# Fitting a minibinder to a DinB-like domain

A tryptophan on one of the target's helices was the landmark of this site, with a glutamine one turn before it and an isoleucine one turn after. The target was a DinB-like domain-containing protein from Rubinisphaera, and the binder was a 65-residue, two-helix miniprotein.

Target sequence: MQDFKARLLHGLNTARNYTNELLSALSSESEWLHRATSGGNHALWIAGHLAVVDNAFIGRFDESRAWTDHDDWKTLFGKGSQPHDDAAAYPSVETIRETMAERRAVLLECLESCSDEDFLRELPPGAPPFLYDIASMFQMGAWHEGIHAGQLSIIHRQLGHPPLR

Starting binder: MRRKFKDREELREFFREMYEEMKEYLEDQYEKFGWTEDAYRFTMLMLEEMMRDMMEFYMDIYFGR

Predicted starting complex, target first:
Amino acid sequence: MQDFKARLLHGLNTARNYTNELLSALSSESEWLHRATSGGNHALWIAGHLAVVDNAFIGRFDESRAWTDHDDWKTLFGKGSQPHDDAAAYPSVETIRETMAERRAVLLECLESCSDEDFLRELPPGAPPFLYDIASMFQMGAWHEGIHAGQLSIIHRQLGHPPLR
Amino acid sequence: MRRKFKDREELREFFREMYEEMKEYLEDQYEKFGWTEDAYRFTMLMLEEMMRDMMEFYMDIYFGR
Repeated sequence: MQDFKARLLHGLNTARNYTNELLSALSSESEWLHRATSGGNHALWIAGHLAVVDNAFIGRFDESRAWTDHDDWKTLFGKGSQPHDDAAAYPSVETIRETMAERRAVLLECLESCSDEDFLRELPPGAPPFLYDIASMFQMGAWHEGIHAGQLSIIHRQLGHPPLR
Repeated sequence: MRRKFKDREELREFFREMYEEMKEYLEDQYEKFGWTEDAYRFTMLMLEEMMRDMMEFYMDIYFGR
């Protein structure tokens, strides 16, 4: 199924490129910590969260390639965590963006290695309805990133940046 | 070997329902939270392409040759 794998690779790459364009428009600590609403996420959290989610998907496919030592990232950026207003609570923007790229590269290697049987492997119970097997997991990766790109677009607009497209 | 879908129509219906749910969620996010039109268009196009790609994958696996 080479066409399907190539289309997933393209989708994941296209989504990450869009995210990186939005993030590259942010130039200061205050822009990175800007929240669209008082309870909303800032770009620092969104970027770290995307790395944590990529790592979670890596682990669902091949546990041996998932982190064994990033418990602080799961606390700072995991599902249900609350964004901190103080930059000192976080790794640097440079570290976050490097980690995003590194985890994405491993995730894409996992995708490249998938057979049709790998794609059809079922995910454990408790996953969202859209997340039922490995193939849907990779699709959810791109979709989930698109939703967070939508959140970044609000921040981008509020900071006065022109639309990317 | 277990089949997830009885026939081609069941598979099409599954993805049609999933597409409508995800589209409705995206439209709600756009309207309620004020995404840029660019982000909405990008994410909607991605949804359409991915639903098509997933349906074609399962169609080929379960019913193609």

All structures and binding changes here came from computer predictions, with nothing measured in the lab. Each step made several substitutions in the template, meaning the best binder so far, so effects could seldom be pinned on one residue.

## The second helix and the Trp143 face

Under Leu47→Ile and Phe57→Gln, predicted affinity fell sharply. Ile47 still met the target's Trp143, but Gln57 kept only target Phe4 of the two aromatic rings Phe57 had touched, losing Phe119. The pose shifted and distant contacts broke. A polar amide was probably a poor fit for that greasy patch.

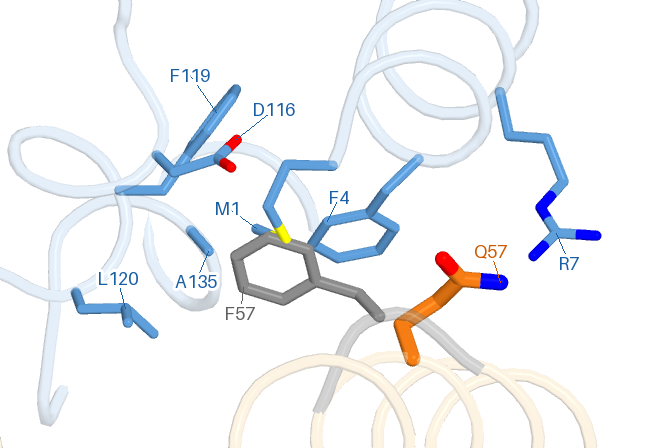
Phe57→Gln near target Phe4 and Phe119, with the old side chain gray, the new one orange and target residues blue. The close-ups each come from a single predicted structure, whose polar contacts are dashed; the text follows the consensus of the predictions, so the two can differ.

The binder carrying Arg3→Leu, Met46→Leu, Met50→Ser and Asp60→Trp outperformed the template in predicted binding, and replaced it. Leu3 and Trp60 found the target's Tyr132 and Met1, respectively, where their charged predecessors had no steady partner. Ser50 turned plain packing on target Gln139 into a hydrogen bond, while Leu46 only grazed the surface. The added nonpolar contact and the new bond may both have helped.

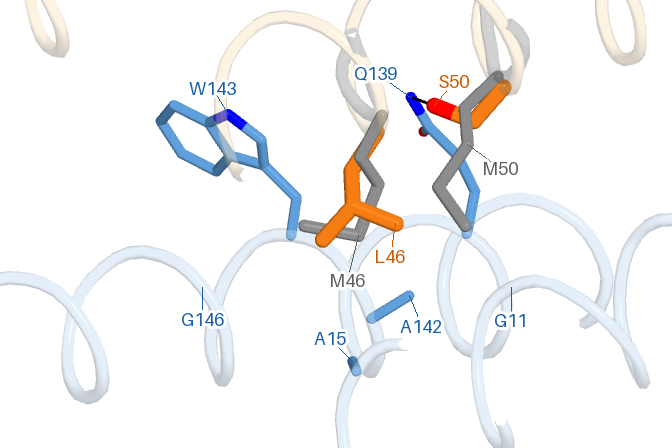
Met46→Leu and Met50→Ser beside target Ala15, Gln139, Ala142 and Trp143.

Met22→Gln with Met54→Phe made little difference to modelled complex formation, so the template stayed. Met22 had simply rested on target Trp143, whereas Gln22 hydrogen-bonded to it and to Gln139, and touched Phe130. Phe54 lost methionine's contact with target Tyr132, so a gain and a loss may have cancelled.

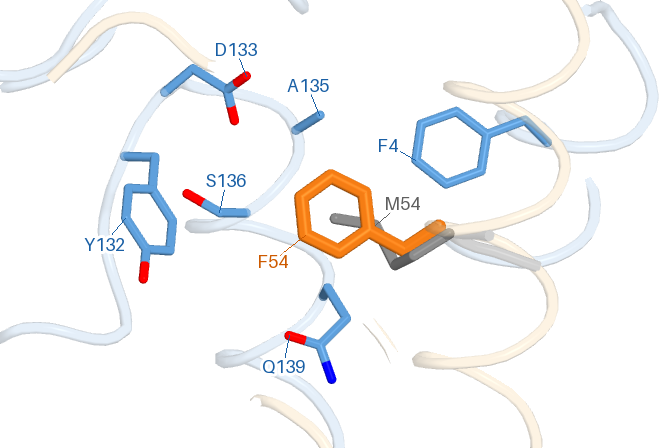
Met54→Phe among target Phe4, Tyr132, Ala135, Ser136 and Gln139.

## The connecting loop and its neighbors

Under Met22→Asn, Tyr25→Ile, Gly34→Tyr and Phe42→Trp, computed binding was far worse. Ile25 no longer reached the target's Trp143 and Ile147, and Tyr34 lost glycine's backbone hydrogen bond to target Arg157. Those losses were plausible causes, since Asn22 hydrogen-bonded to Trp143 and Trp42 kept the same partners as phenylalanine.

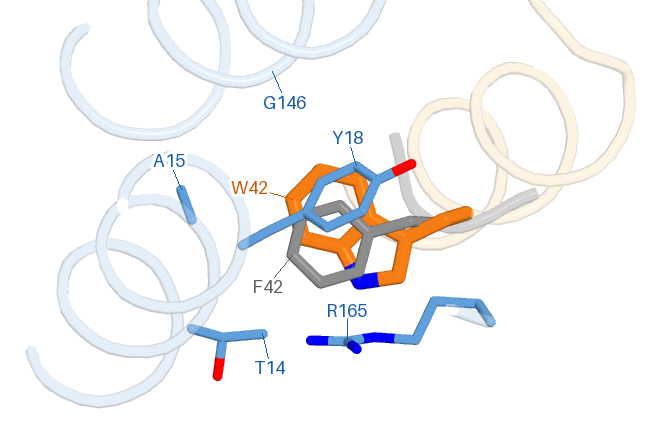
Phe42→Trp against target Thr14, Ala15 and Tyr18.

The predicted outcome of Met1→Lys, Arg2→Ser, Phe15→Val and Ala39→Met was a large loss. Ser2 gave up arginine's hold on target Leu120 and Glu122. Met39 reached target Ala149 and Ser153 but lost a backbone hydrogen bond to target Tyr18, and the binder's Thr36 lost a bond to Ser153. The longer side chain may have crowded this corner.

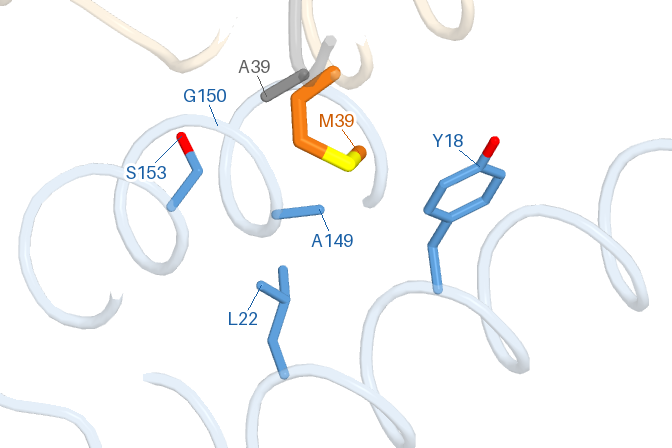
Ala39→Met near target Tyr18, Ala149 and Ser153.

The variant with Phe14→Met, Phe33→Ile, Thr36→Lys and Asp38→His showed a steep drop in expected affinity. It could not be placed reliably on the target, leaving no new contacts to interpret. In the template, Thr36 had hydrogen-bonded to target Ser153 and Asp38 to target Tyr18. Putting lysine and histidine near the target's Arg157 and Arg165 may have been electrostatically unfavorable.

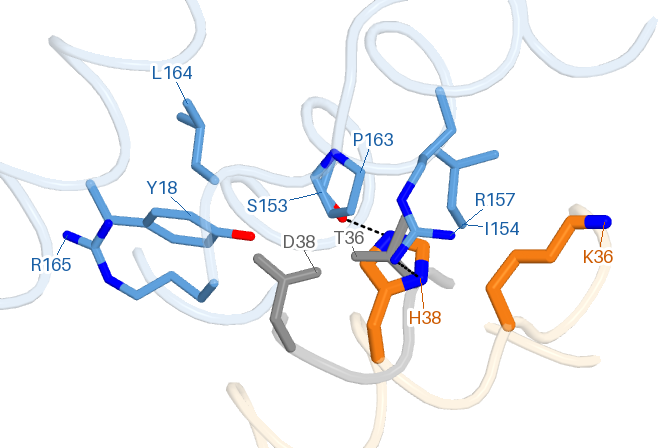
Asp38→His and Thr36→Lys, with target Tyr18, Ser153, Arg157 and Arg165.

## Around Phe130, Gln139 and Trp143

Under Met22→Gln and Trp35→Phe, predicted affinity went up, and this became the template. Gln22 again bridged target Gln139 and Trp143, as suits an amide that can both donate and accept hydrogen bonds. Phe35 kept target Ile147 and Gly150 but released Ile154, and the binder's Tyr25 gained target Phe130. Gln22 had brought no net gain alongside Phe54, so either Phe54 had masked its benefit or Phe35 contributed here.

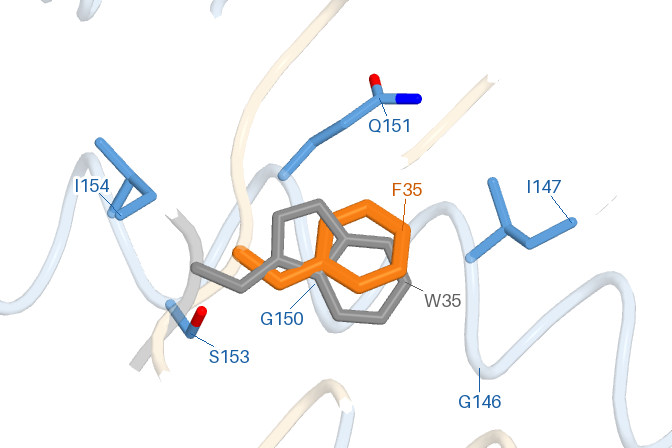
Trp35→Phe beside target Ile147, Gly150 and Ile154.

With Gln22→Trp and Leu46→Gln, the binder underperformed the template in modelled binding. Trp22 spread onto target Met140 but made neither of glutamine's hydrogen bonds. Gln46 traded packing on target Ala15 and Trp143 for a bond to the Gly11 backbone. Each had apparently given up more than it gained, though their shares were unclear.

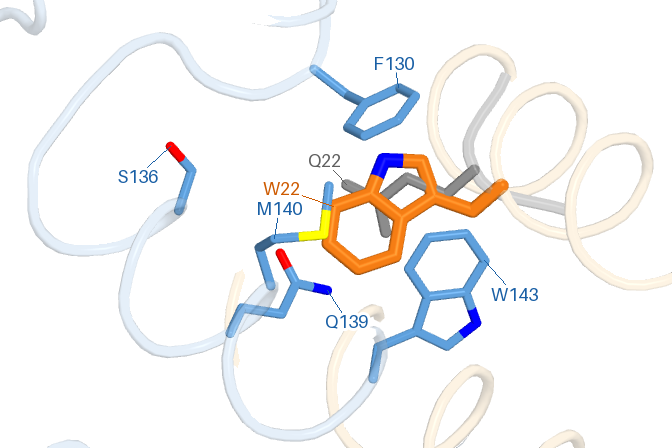
Gln22→Trp among target Phe130, Gln139, Met140 and Trp143.

Met1→Glu, Gln22→Arg, Asp38→Asn and Thr43→Ala set predicted complex formation back. Arg22 hydrogen-bonded to target Gln139 and the Phe130 backbone, but not to Trp143. Ala43, lacking a hydroxyl, lost threonine's bond to the target's Gly146 backbone, along with packing on Ile147. A new bond from Asn38 to the backbone of target Arg165 evidently did not compensate.

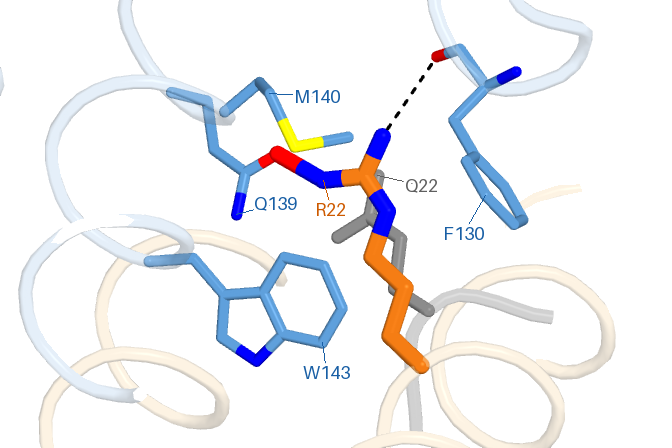
Gln22→Arg with target Phe130, Gln139 and Trp143.

## The two ends of the second helix

Under Asp38→Glu and Trp60→Tyr, computed binding was essentially unaffected, and neither was kept. The longer Glu38 formed a salt bridge with target Arg157 and touched Pro163, while Tyr60 lost tryptophan's contact with target Met1. These may have offset each other, or both mattered little.

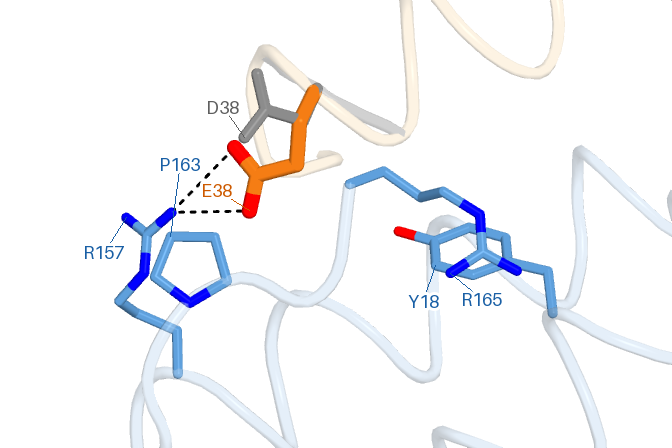
Asp38→Glu near target Arg157, Pro163 and Arg165.

The result of Asp28→Glu and Met54→Trp was a loss in predicted engagement. Position 28 had no steady target contact either way, which pointed to position 54. Trp54 reached target Met140 but left Phe4 and Ala135, and the binder's Gln22 lost its bond to Gln139. The rigid indole probably fitted less well than flexible methionine.

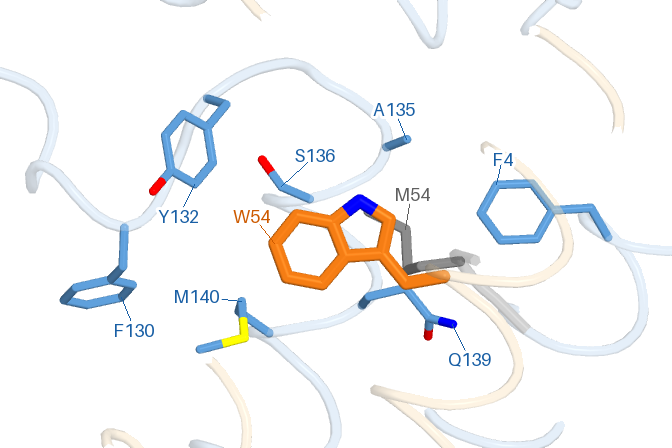
Met54→Trp among target Phe4, Tyr132, Ala135, Gln139 and Met140.

The Leu3→Ile, Phe33→Gln, Ala39→Thr and Thr43→Leu variant lost a great deal of expected affinity. Gln33 abandoned phenylalanine's packing on target Gly40 and Gln151, and Leu43 could not hydrogen-bond to the target's Gly146 backbone. Thr39 did bond to target Tyr18, but extra bulk at 39 and 43 may have hindered close approach of the helices.

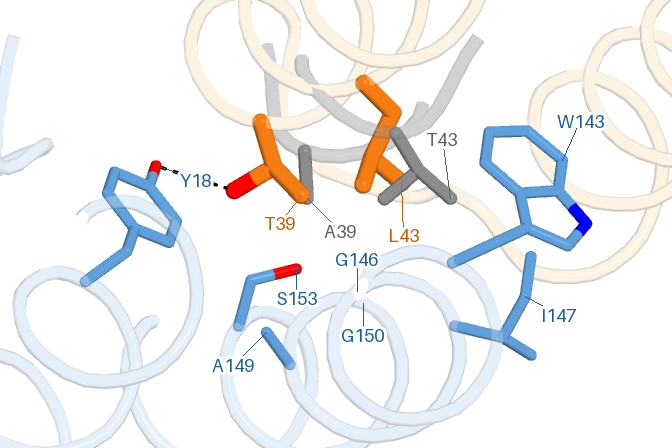
Ala39→Thr and Thr43→Leu facing target Tyr18, Gly146 and Ser153.

## Charged contacts and the edges of the site

Under Arg2→Met, Gln22→Arg, Gln29→Ala and Asp53→His, predicted affinity went down. Two salt bridges disappeared, from the binder's Arg2 to target Glu117 and from its Asp53 to target Arg7. Arg22 bonded to the target's Phe130 backbone in place of Gln139 and Trp143, while Ala29 kept target Ile147. Several polar losses could have added up.

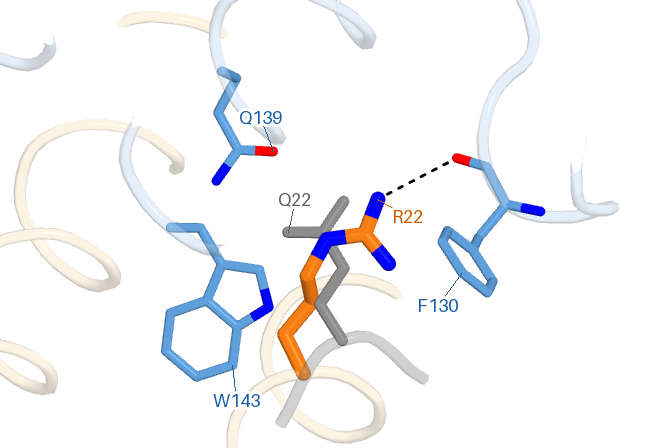
Gln22→Arg beside target Phe130, Gln139 and Trp143.

The binder bearing Leu26→Trp, Thr36→Leu, Leu47→Trp and Ile61→Tyr trailed the template in modelled binding. Trp26, Leu36 and Tyr61 picked up target Trp143, Ile154 and Leu120, respectively. However, Leu36 lost threonine's side-chain bond to target Ser153, and the binder's Thr43 lost its bond to target Gly146. The added bulk seemed to come at the cost of polar fit.

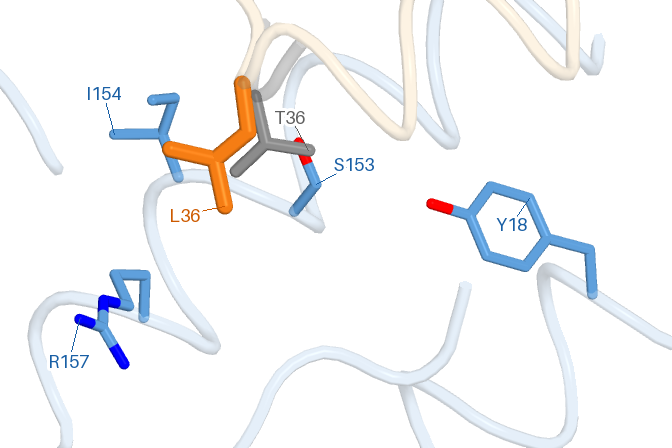
Thr36→Leu near target Ser153, Ile154 and Arg157.

Arg2→Thr, Phe15→Gln, Leu46→Glu and Asp53→Pro left predicted complex formation about level, and were not carried forward. Pro53 lost the salt bridge to target Arg7, but Glu46 formed one instead, perhaps taking over the job. Thr2 dropped the bridge to target Glu117, Gln15 hydrogen-bonded to target Tyr132, and the binder's Gln22 lost its bond to Trp143. The contacts did not explain why a helix-straining proline was tolerated.

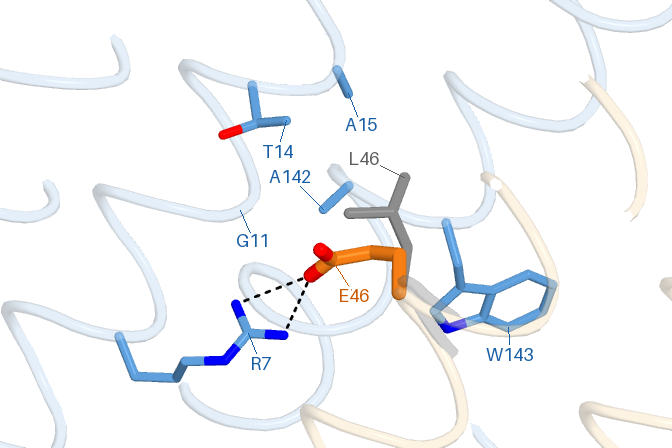
Leu46→Glu with target Arg7, Ala142 and Trp143.

Under Met18→Tyr, Glu21→Leu, Gln29→Phe and Phe35→Ile, computed binding was worse. The binder's Tyr18 added a bond to the target's Phe130 backbone, Leu21 moved from target Pro129 to Phe130, and Phe29 gained target Gln151. Against that, Ile35 and the binder's Thr43 both lost target Ile147, which may have outweighed the additions.

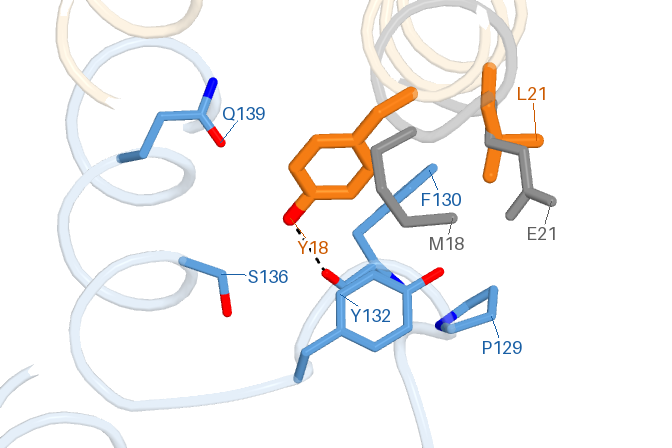
Met18→Tyr and Glu21→Leu beside target Pro129, Phe130 and Tyr132.

Phe33→Leu, Gly34→Gln, Met51→Gln and Phe57→Met produced no clear change in predicted engagement, so the template held. Leu33 lost packing on target Gly40 and Gln151, but Gln34 made a backbone bond to Gln151 and Gln51 bonded to target Gln139. Met57 kept target Phe4 while trading Asp116 and Phe119 for Met1, Asp3 and Arg7. The Phe119 contact thus looked dispensable, at least with a nonpolar replacement.

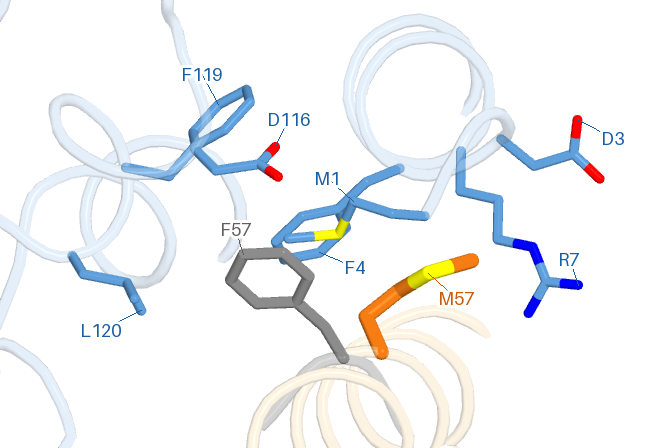
Phe57→Met among target Met1, Phe4, Arg7, Asp116 and Phe119.

The variant with Arg2→Asp, Phe15→Tyr, Leu26→Lys and Asp38→Met suffered a large fall in expected affinity. Asp2 lost the salt bridge to target Glu117 and put a negative charge by Glu122. Lys26 brought charge against the nonpolar target Ile147, and the binder's Thr43 lost its Gly146 bond. New contacts from Tyr15 to target Tyr132 and Met38 to target Tyr18 apparently could not offset these changes.

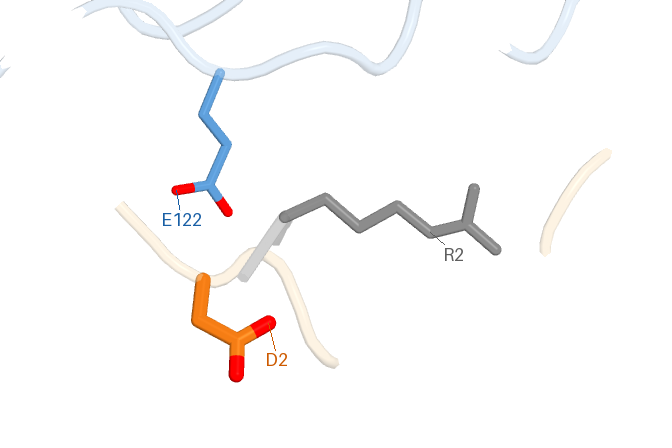
Arg2→Asp near target Glu122, with the old binder overlaid on the new pose.

## What this target wanted from a binder

The best design carried Arg3→Leu, Met22→Gln, Trp35→Phe, Met46→Leu, Met50→Ser and Asp60→Trp. It was predicted to bind far better than the starting binder, with a confidently modelled interface.

Final binder: MRLKFKDREELREFFREMYEEQKEYLEDQYEKFGFTEDAYRFTMLLLEESMRDMMEFYMWIYFGR

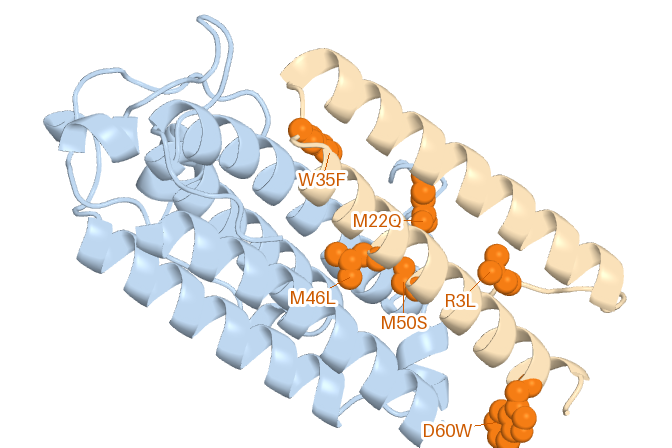
The whole final complex, with the target pale blue, the binder pale orange and side chains that differ from the start as orange spheres.

The predictions favored nonpolar packing around target Trp143 and Ile147, supplied by the binder's Tyr25, Leu26, Leu47 and an aromatic at 35. Within that face they favored modest polar side chains: Gln22 for target Gln139 and Trp143, Ser50 for Gln139, Thr43 for the Gly146 backbone and Thr36 for Ser153. Near target Phe4 and Tyr132, they favored flexible Met54 and nonpolar residues at binder positions 3 and 57. An acid at binder position 53, or possibly 46, suited target Arg7, and one at 38 suited the Arg157 and Arg165 corner.

The predictions argued against tryptophan at binder positions 22 and 54, arginine at 22, anything larger than alanine at 39, losing the hydroxyl at 36 or 43, and an acid at 2. Most of these were seen only in combination, so they remained inferences. Extra contacts alone were a poor guide, especially when they displaced existing hydrogen bonds.